Pairing a minibinder with the strand edge of an archaeal Longin domain

An exposed strand edge offers backbone groups that already hydrogen-bond with water. A binder must replace that water with well-aligned partners while fitting its side chains against the neighboring surface, here a largely polar helix. The target is an archaeal FUZ/MON1/HPS1 first Longin domain-containing protein.

Target sequence, possibly one domain of the protein: MPVGILVIRWDNEIGPINEGFYPETLKITNNLLTQVYSSHRYQSLKPGFASIALKNNKVVSFFSGVGQDFISVENYVVALILRRDEKPSKYREVLKTIAAEILEKIPDDTFKSILPNLYDQLAKV

Starting minibinder, 67 residues: NNEDKDMIRRVVYQTETHRVAYLLIRGKWRVELRLSDDYTIYIDEPMTERAARALALHMARKVRAAQ

Backbone model:
Amino acid sequence: MPVGILVIRWDNEIGPINEGFYPETLKITNNLLTQVYSSHRYQSLKPGFASIALKNNKVVSFFSGVGQDFISVENYVVALILRRDEKPSKYREVLKTIAAEILEKIPDDTFKSILPNLYDQLAKV
Amino acid sequence: NNEDKDMIRRVVYQTETHRVAYLLIRGKWRVELRLSDDYTIYIDEPMTERAARALALHMARKVRAAQ
């Protein structure tokens, strides 16, 4: 089962910002924010997936994109923090669903309330 | 192991700490970008061999320029 959900926004002055996460015991460092966000920027500005292998975790994440006409919520990353023994590919389809639901609720700032339920869905994968 | 027999790896850049490669695993091409011992990026989008190679060479140029 994944360790948590993390939502990152890029700010042009600050860099990657922790916009929200669940559960509240999840430990999030500035280095983790940078590693997750940067993994998407090696590819393109288009929406897309990446995975990374870190010392203690793996991450699978979705980038919302930048400069796309159809996107109202730009420069966000929705990430699942995984144990090292987990396969990122197992969670790609559920991440599509979770990312869509979170991104839909960013403009009115209501996404944090659904994170516990979204996290519980990961146990069923 | 049996997965290694089906893997093709094409390294385009390698140092002690950095590696850029394109890989065929279970019929899917991907790009691997190792930036340190504890930080490896995998590009999970489906792509052709030609697209994976082009992306890997592009990323190798970026990594080399940053060295």
């Amino acid at each position: 089962m994944p360790v948590g959900i993390l939502v990152i926004r890029w700010d042009n002055e600050i860099g990657p910002i922790n916009e929200g996460f669940y559960p509240e015991t999840l430990k999030i460092t500035n280095n983790l924010l940078t590693q997750v966000y940067s993994s998407h920027r090696y590819q393109s500005l288009k929406p897309g997936f990446a995975s990374i292998a870190l010392k203690n975790n793996k991450v699978v994440s979705f980038f919302s994109g930048v400069g796309q006409d159809f996107i109202s919520v730009e420069n966000y990353v929705v990430a699942l923090i995984l144990r090292r023994d987990e396969k990122p590919s197992k969670y790609r389809e559920v991440l599509k669903t979770i990312a869509a639901e979170i991104l839909e609720k960013i403009p009115d700032d209501t996404f944090k309330s659904i994170l516990p339920n979204l996290y519980d869905q990961l146990a069923k994968v | 192991n049996n997965e290694d027999k089906d893997m093709i790896r094409r390294v385009v850049y390698q140092t002690e700490t950095h590696r850029v490669a394109y890989l065929l695993i279970r019929g899917k091409w991907r790009v691997e970008l190792r930036l340190s011992d504890d930080y490896t990026i995998y590009i999970d989008e489906p792509m052709t061999e030609r697209a994976a190679r082009a992306l890997a060479l592009h990323m190798a140029r970026k990594v080399r320029a940053a060295q």

All structures and changes in binding described here are computed, and none has been checked by experiment.

At the start, the binder's fourth strand pairs with the target, Thr40 bonding backbone to backbone with target Ala53 and binder Tyr42 with target Ser51. The target has its own Tyr42, on the helix, so its residues are always labeled as the target's; all others are the binder's. Each variant is made from the best design so far, the baseline, and compared with it.

We begin with Asp38Glu/Ile41Leu/Ile43Met. Loop residue Asp38 rests against target Lys55, while on the fourth strand Ile41 meets target Ser39, Tyr42 and Ile52, and Ile43 meets target Gln43. The combination is predicted to impair binding severely. No reliable bound arrangement emerges. Charge and hydrophobicity are roughly preserved, suggesting that shape matters, though no single substitution can be blamed.

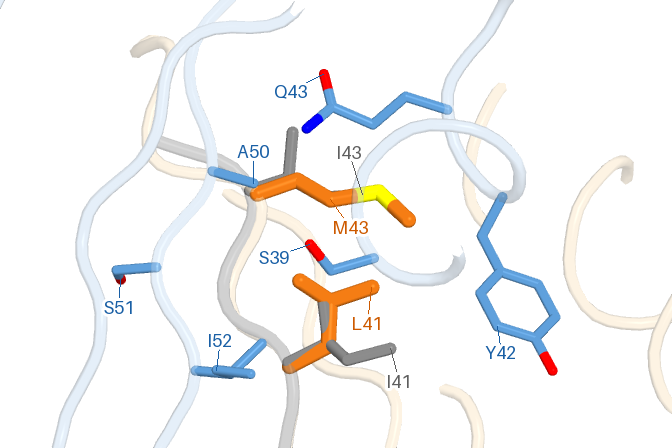
Ile41Leu and Ile43Met near target Ser39, Tyr42, Gln43 and Ile52, with old side chains gray, new ones orange and target residues blue. Here and below, any dashes link polar atoms that lie close in one sampled model; a bond that most other predictions lack is treated as absent in the text.

Glu45Leu replaces a loop residue that hydrogen-bonds to the backbone of target Phe49 and forms a salt bridge with target Arg92. The predicted effect is negative. The binder's placement becomes uncertain, plausibly because a hydrocarbon side chain cannot pair with the arginine's charge.

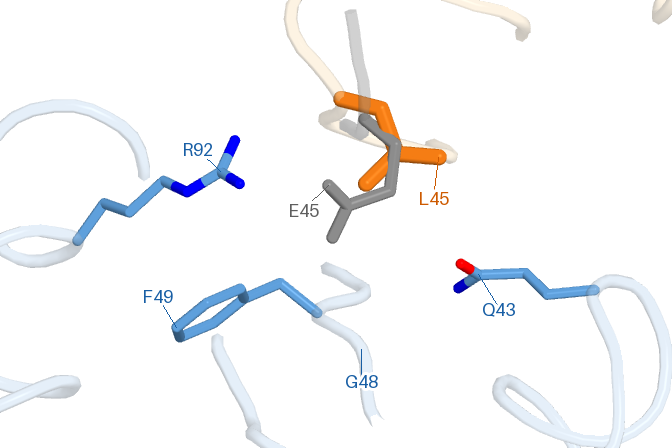
Glu45Leu beside target Phe49 and Arg92.

Next door, Asp44Ser changes a residue hydrogen-bonded to target Ser51. This variant is far less likely to bind, by the model, and has no dependable docked structure. Serine can still hydrogen-bond, so aspartate's reach or charge may be what matters in this setting.

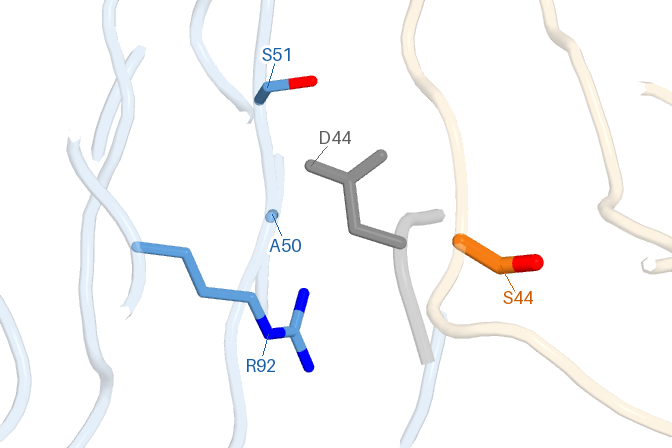
Asp44Ser, overlaid on the earlier pose, with target Ala50, Ser51 and Arg92.

Asp38Leu/Ile41Asn/Asp44Tyr alters the contact with target Lys55, the isoleucine lying between the target's helix and strand, and the bond to target Ser51. Together they are predicted to diminish binding greatly. The complex is poorly defined. Placing a polar amide where isoleucine packed could be costly, but the removal of both carboxylates might be too.

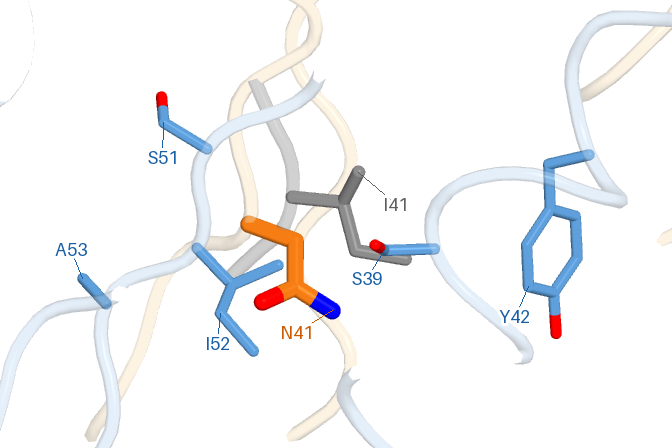
Ile41Asn, superimposed on the earlier pose, among target Ser39, Tyr42 and Ile52.

Now consider Leu35Phe/Tyr39Asn/Tyr42Ala. Leu35, on the third strand, touches target Tyr42. Tyr39 lies against target Gln35, Ile52 and Leu54 and bonds to that glutamine's backbone, while binder Tyr42 pairs with target Ser51. The set is predicted to impair binding. No trustworthy contacts can be read, although asparagine probably cannot cover the surface that the Tyr39 ring does.

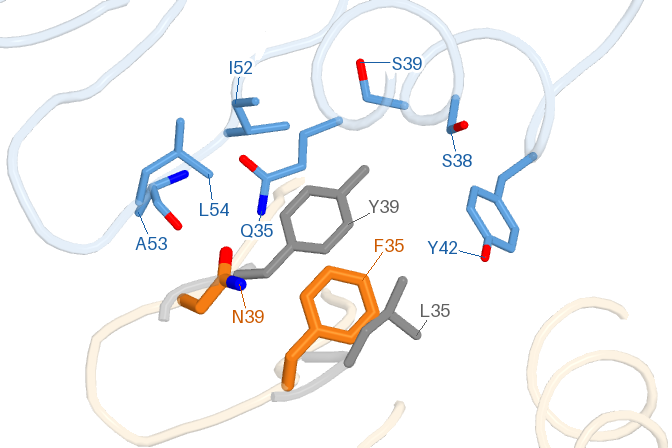
Tyr39Asn and Leu35Phe, laid onto the earlier pose, with target Gln35, Tyr42, Ile52 and Leu54.

Tyr39Gln/Ile43Thr/Asp44His replaces that same ring, along with the residues touching target Gln43 and Ser51. The predicted effect is strongly negative, and the model cannot place the binder with confidence. Lost nonpolar surface at both ends of the strand is one possible cause, inseparable here from the change at Asp44.

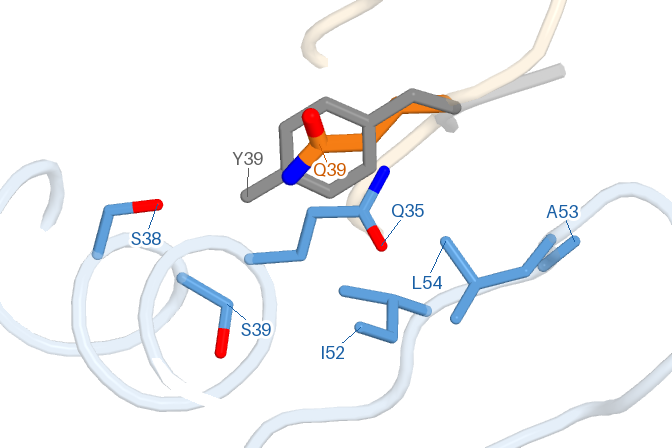
Tyr39Gln with target Gln35, Ile52 and Leu54.

In Thr40Val/Ile41Tyr/Ile43His, the affected residues are the backbone partner of target Ala53 and the isoleucines facing target Ser39, Tyr42, Ile52 and Gln43. By the model, binding becomes much less likely. No convincing pose is found; perhaps the larger rings crowd the target helix and keep the strands apart.

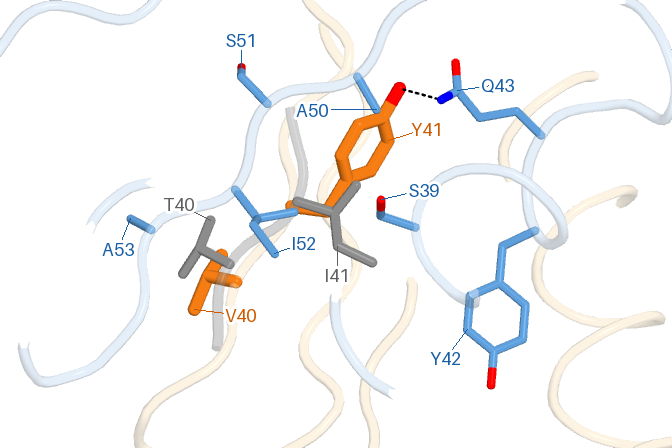
Ile41Tyr and Thr40Val near target Ser39, Tyr42, Ile52 and Ala53.

Leu35Phe/Asp44Leu/Glu45Leu enlarges a neighbor of target Tyr42 and removes the acids that engage target Ser51, Phe49 and Arg92. It is predicted to diminish binding. The binder shifts: Phe35 still touches target Tyr42, but Leu44 now pairs with the backbone of target Ser51, and binder Tyr42 with target Ala53. Leu45 has no lasting partner, and Tyr39 leaves target Ile52 and Leu54. The strand appears to slip by two residues, hinting that the acidic loop helps set its register.

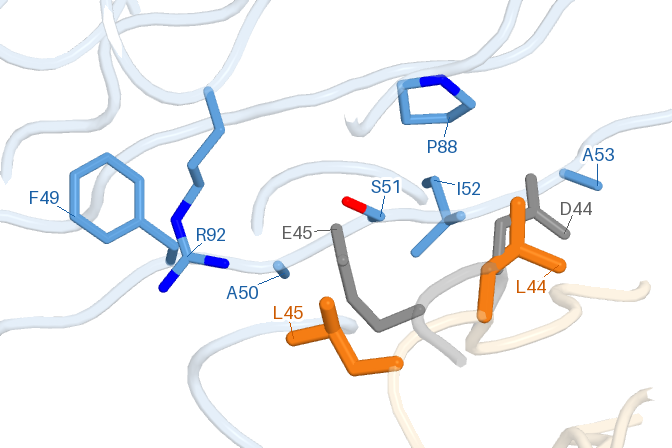
Asp44Leu and Glu45Leu with target Phe49, Ser51 and Arg92, the old binder overlaid on the new pose.

Still working from the starting design, Leu35Glu puts a carboxylate where leucine leans on target Tyr42. This substitution is predicted to improve binding and enters the baseline. Glu35 hydrogen-bonds to the tyrosine and Lys62 settles against it, although Ile41 loses touch with that ring and Met59 with target Gln43. Tyrosine offers a hydroxyl as well as an aromatic face, and engaging it likely contributes to the gain.

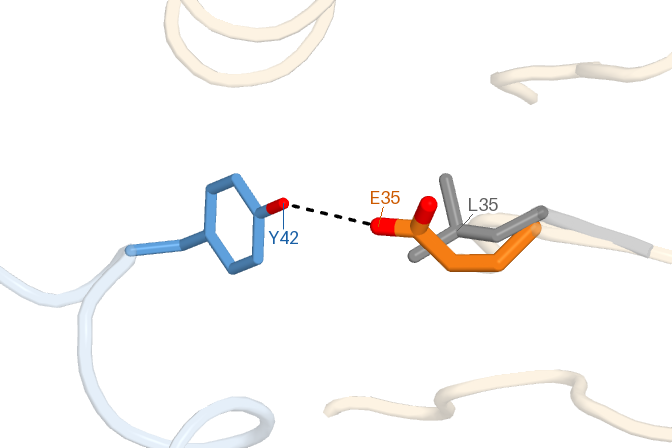
Leu35Glu beside target Tyr42.

Ile43Val trims one carbon from the side chain touching target Gln43. The predicted effect is negative. Valine keeps that contact, and His58 and Met59 also reach the glutamine, but the hydrogen bonds from Glu35 to target Tyr42 and from Glu45 to target Phe49 disappear. A small local change seems to disturb polar contacts some distance away.

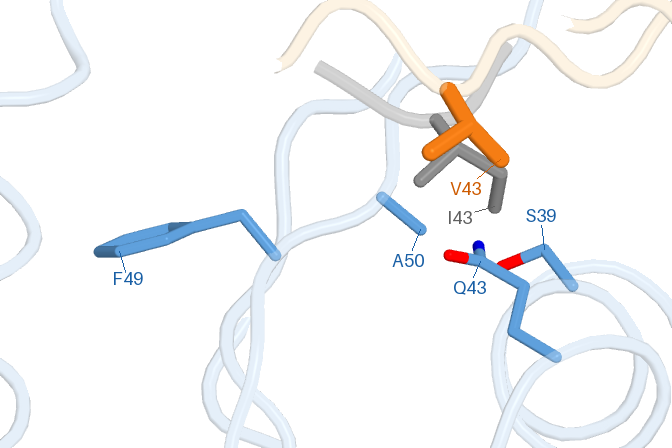
Ile43Val with target Gln43, Phe49 and Ala50.

Asp38Gln/Ile41Asn/His58Gln changes the neighbor of target Lys55, the isoleucine against target Ser39 and Ile52, and a helix residue that only grazes target Tyr42 and Ser44. The variant is far less likely to bind, by the model. It docks differently, with Gln38 pairing with the backbone of target Phe49 and Asn41 bonding to target Ser51. This fits a need for nonpolar packing at binder position 41, although that position is not tested alone.

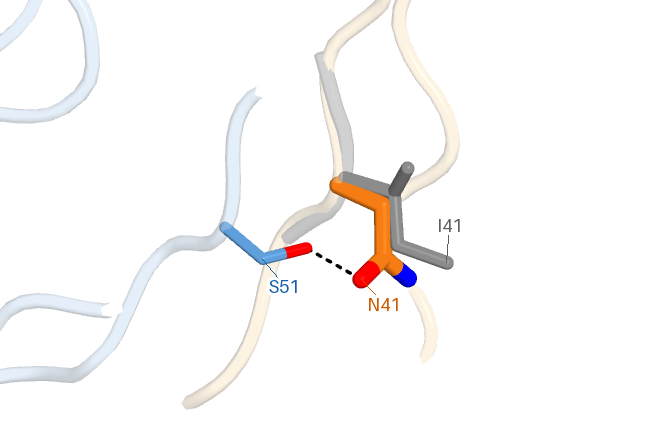
Ile41Asn and target Ser51, with the old binder superimposed on the new pose.

Glu16Arg/His18Gln/Tyr42Thr alters two loop residues with no stable target contact and the backbone partner of target Ser51. The set is predicted to boost binding, and all three are carried forward. Thr42 preserves the pairing, Ile41 regains target Tyr42, and Tyr39 and His58 bond to the backbones of target Ser39 and Gln43, respectively. Arg26 also no longer sits near the like-charged target Lys87. Threonine's preference for strands may help, but the loop substitutions could share the credit.

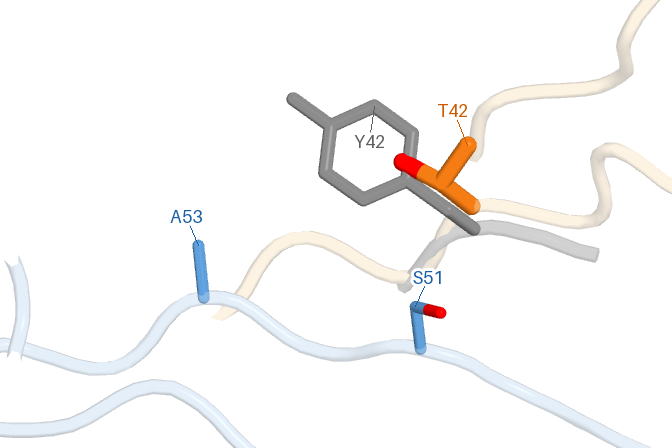
Binder Tyr42Thr opposite target Ser51 and Ala53.

Glu35Met/Ser36Thr/Ile43Val replaces the hydrogen-bond partner of target Tyr42, a third-strand residue without a regular contact, and the isoleucine now touching target Gln43 and Ala50. The predicted effect is positive, making this the baseline. Met35 lies against target Tyr42, Val43 retains target Gln43, and Thr36 makes no persistent contact. Asp38 gains a backbone bond with target Lys55, while Tyr39 loses its bond to target Ser39. Recall that Ile43Val alone is unfavorable on an earlier baseline. Flexible methionine may tolerate an adjustment that glutamate's directional bond cannot, or the other changes may simply outweigh a cost of valine.

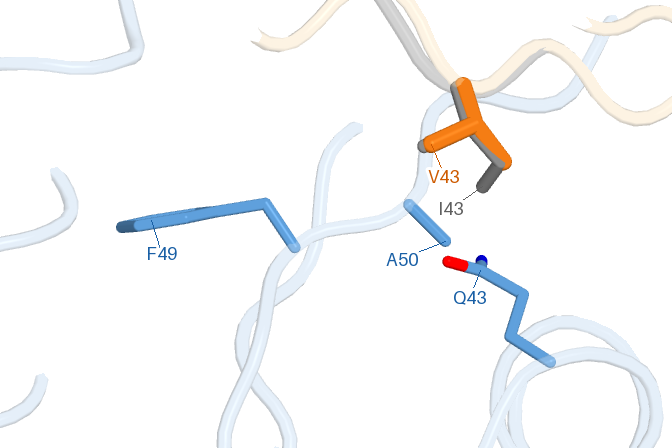
Ile43Val near target Gln43, Phe49 and Ala50.

Lys5Glu/Met35Ile/Asp44Arg involves a loop lysine off the interface, the methionine on target Tyr42, and an aspartate that in this baseline forms a salt bridge with target Arg92. It is predicted to impair binding. Ile35 keeps the tyrosine contact, Arg44 merely brushes target Ser89 and Arg92, and Glu45 takes over the salt bridge. Ile41 also loses target Ile52. That lost packing, or the approach of like charges, may account for the decline.

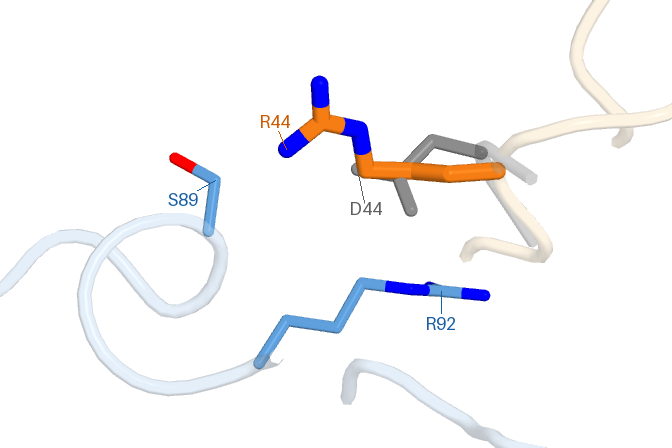
Asp44Arg with target Ser89 and Arg92.

Lys5Glu/Asp6Pro/Asp37Glu changes loop residues that have no sustained contact with the target. Predicted binding is essentially unchanged, and the baseline stays. The replacements find no partners either, which probably explains the tolerance.

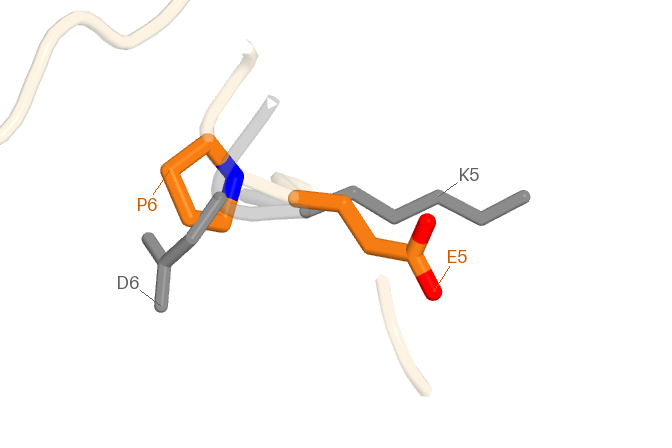
Lys5Glu and Asp6Pro, with no target residue near enough to draw.

Leu33Ala/Met35Ile/Asp44Arg changes both third-strand residues resting on target Tyr42 and the aspartate paired with target Arg92. The predicted effect is about neutral, and the substitutions are not kept. Ile35 holds the tyrosine, while Ala33 and Arg44 have no stable target contact. Glu45 trades its bond to target Phe49 for the salt bridge, and Tyr39 regains target Ser39. Since Met35Ile/Asp44Arg also appears in an unfavorable variant, its cost evidently depends on context, in a way the contacts do not fully explain.

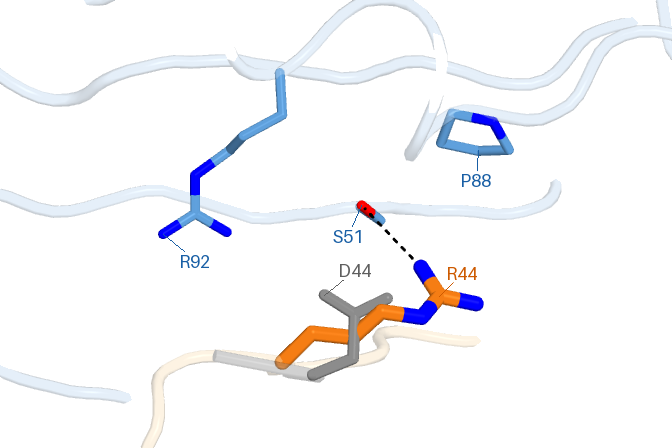
Asp44Arg near target Ser51, Pro88 and Arg92.

Tyr39Gln/Thr40Glu/Met59Ser replaces the ring on target Gln35, Ile52 and Leu54, the backbone partner of target Ala53, and a helix residue touching target Tyr42 and Gln43. The variant is predicted to diminish binding sharply. Its position on the target is unresolved, possibly because packing is stripped from strand and helix at once.

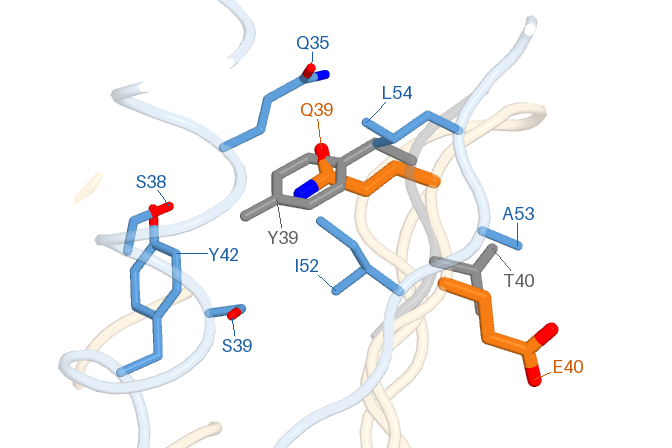
Tyr39Gln and Thr40Glu with target Gln35, Ile52, Ala53 and Leu54.

The best design overall carries Glu16Arg/His18Gln/Leu35Met/Ser36Thr/Tyr42Thr/Ile43Val relative to the start. By the model, it is far more likely to bind than the starting design, and its interface is predicted with confidence.

Final sequence: NNEDKDMIRRVVYQTRTQRVAYLLIRGKWRVELRMTDDYTITVDEPMTERAARALALHMARKVRAAQ

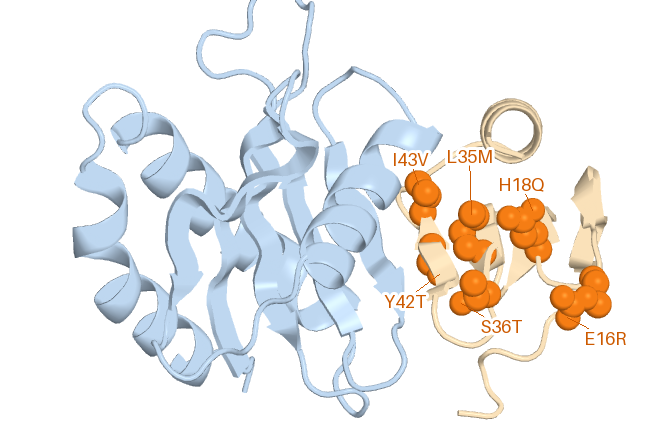
The final complex, with the target pale blue, the binder pale orange and side chains that differ from the start as orange spheres.

For this target, the predictions favor a binder strand held in register, with positions 38, 40 and 42 bonding to the backbones of target Lys55, Ala53 and Ser51. Threonine suits positions 40 and 42. The favored side chains are tyrosine at 39, covering target Gln35, Ile52 and Leu54, isoleucine at 41, and a compact branched residue at 43, valine or isoleucine according to context. Support for 39 and 41 comes only from combined substitutions.

The predictions also favor surrounding target Tyr42 and Gln43. Position 35 can offer the tyrosine a glutamate hydrogen bond or methionine packing, joined by Leu33, Met59, Lys62 and Val63, while Leu55, His58 and Met59 meet the glutamine. An acidic loop at 44 and 45 complements target Arg92; Glu45 can sometimes compensate for losing Asp44, but keeping both is the safer choice. What the predictions disfavor are designs that make this loop hydrophobic, remove the ring at 39, or put polar or bulky residues at 41 and 43.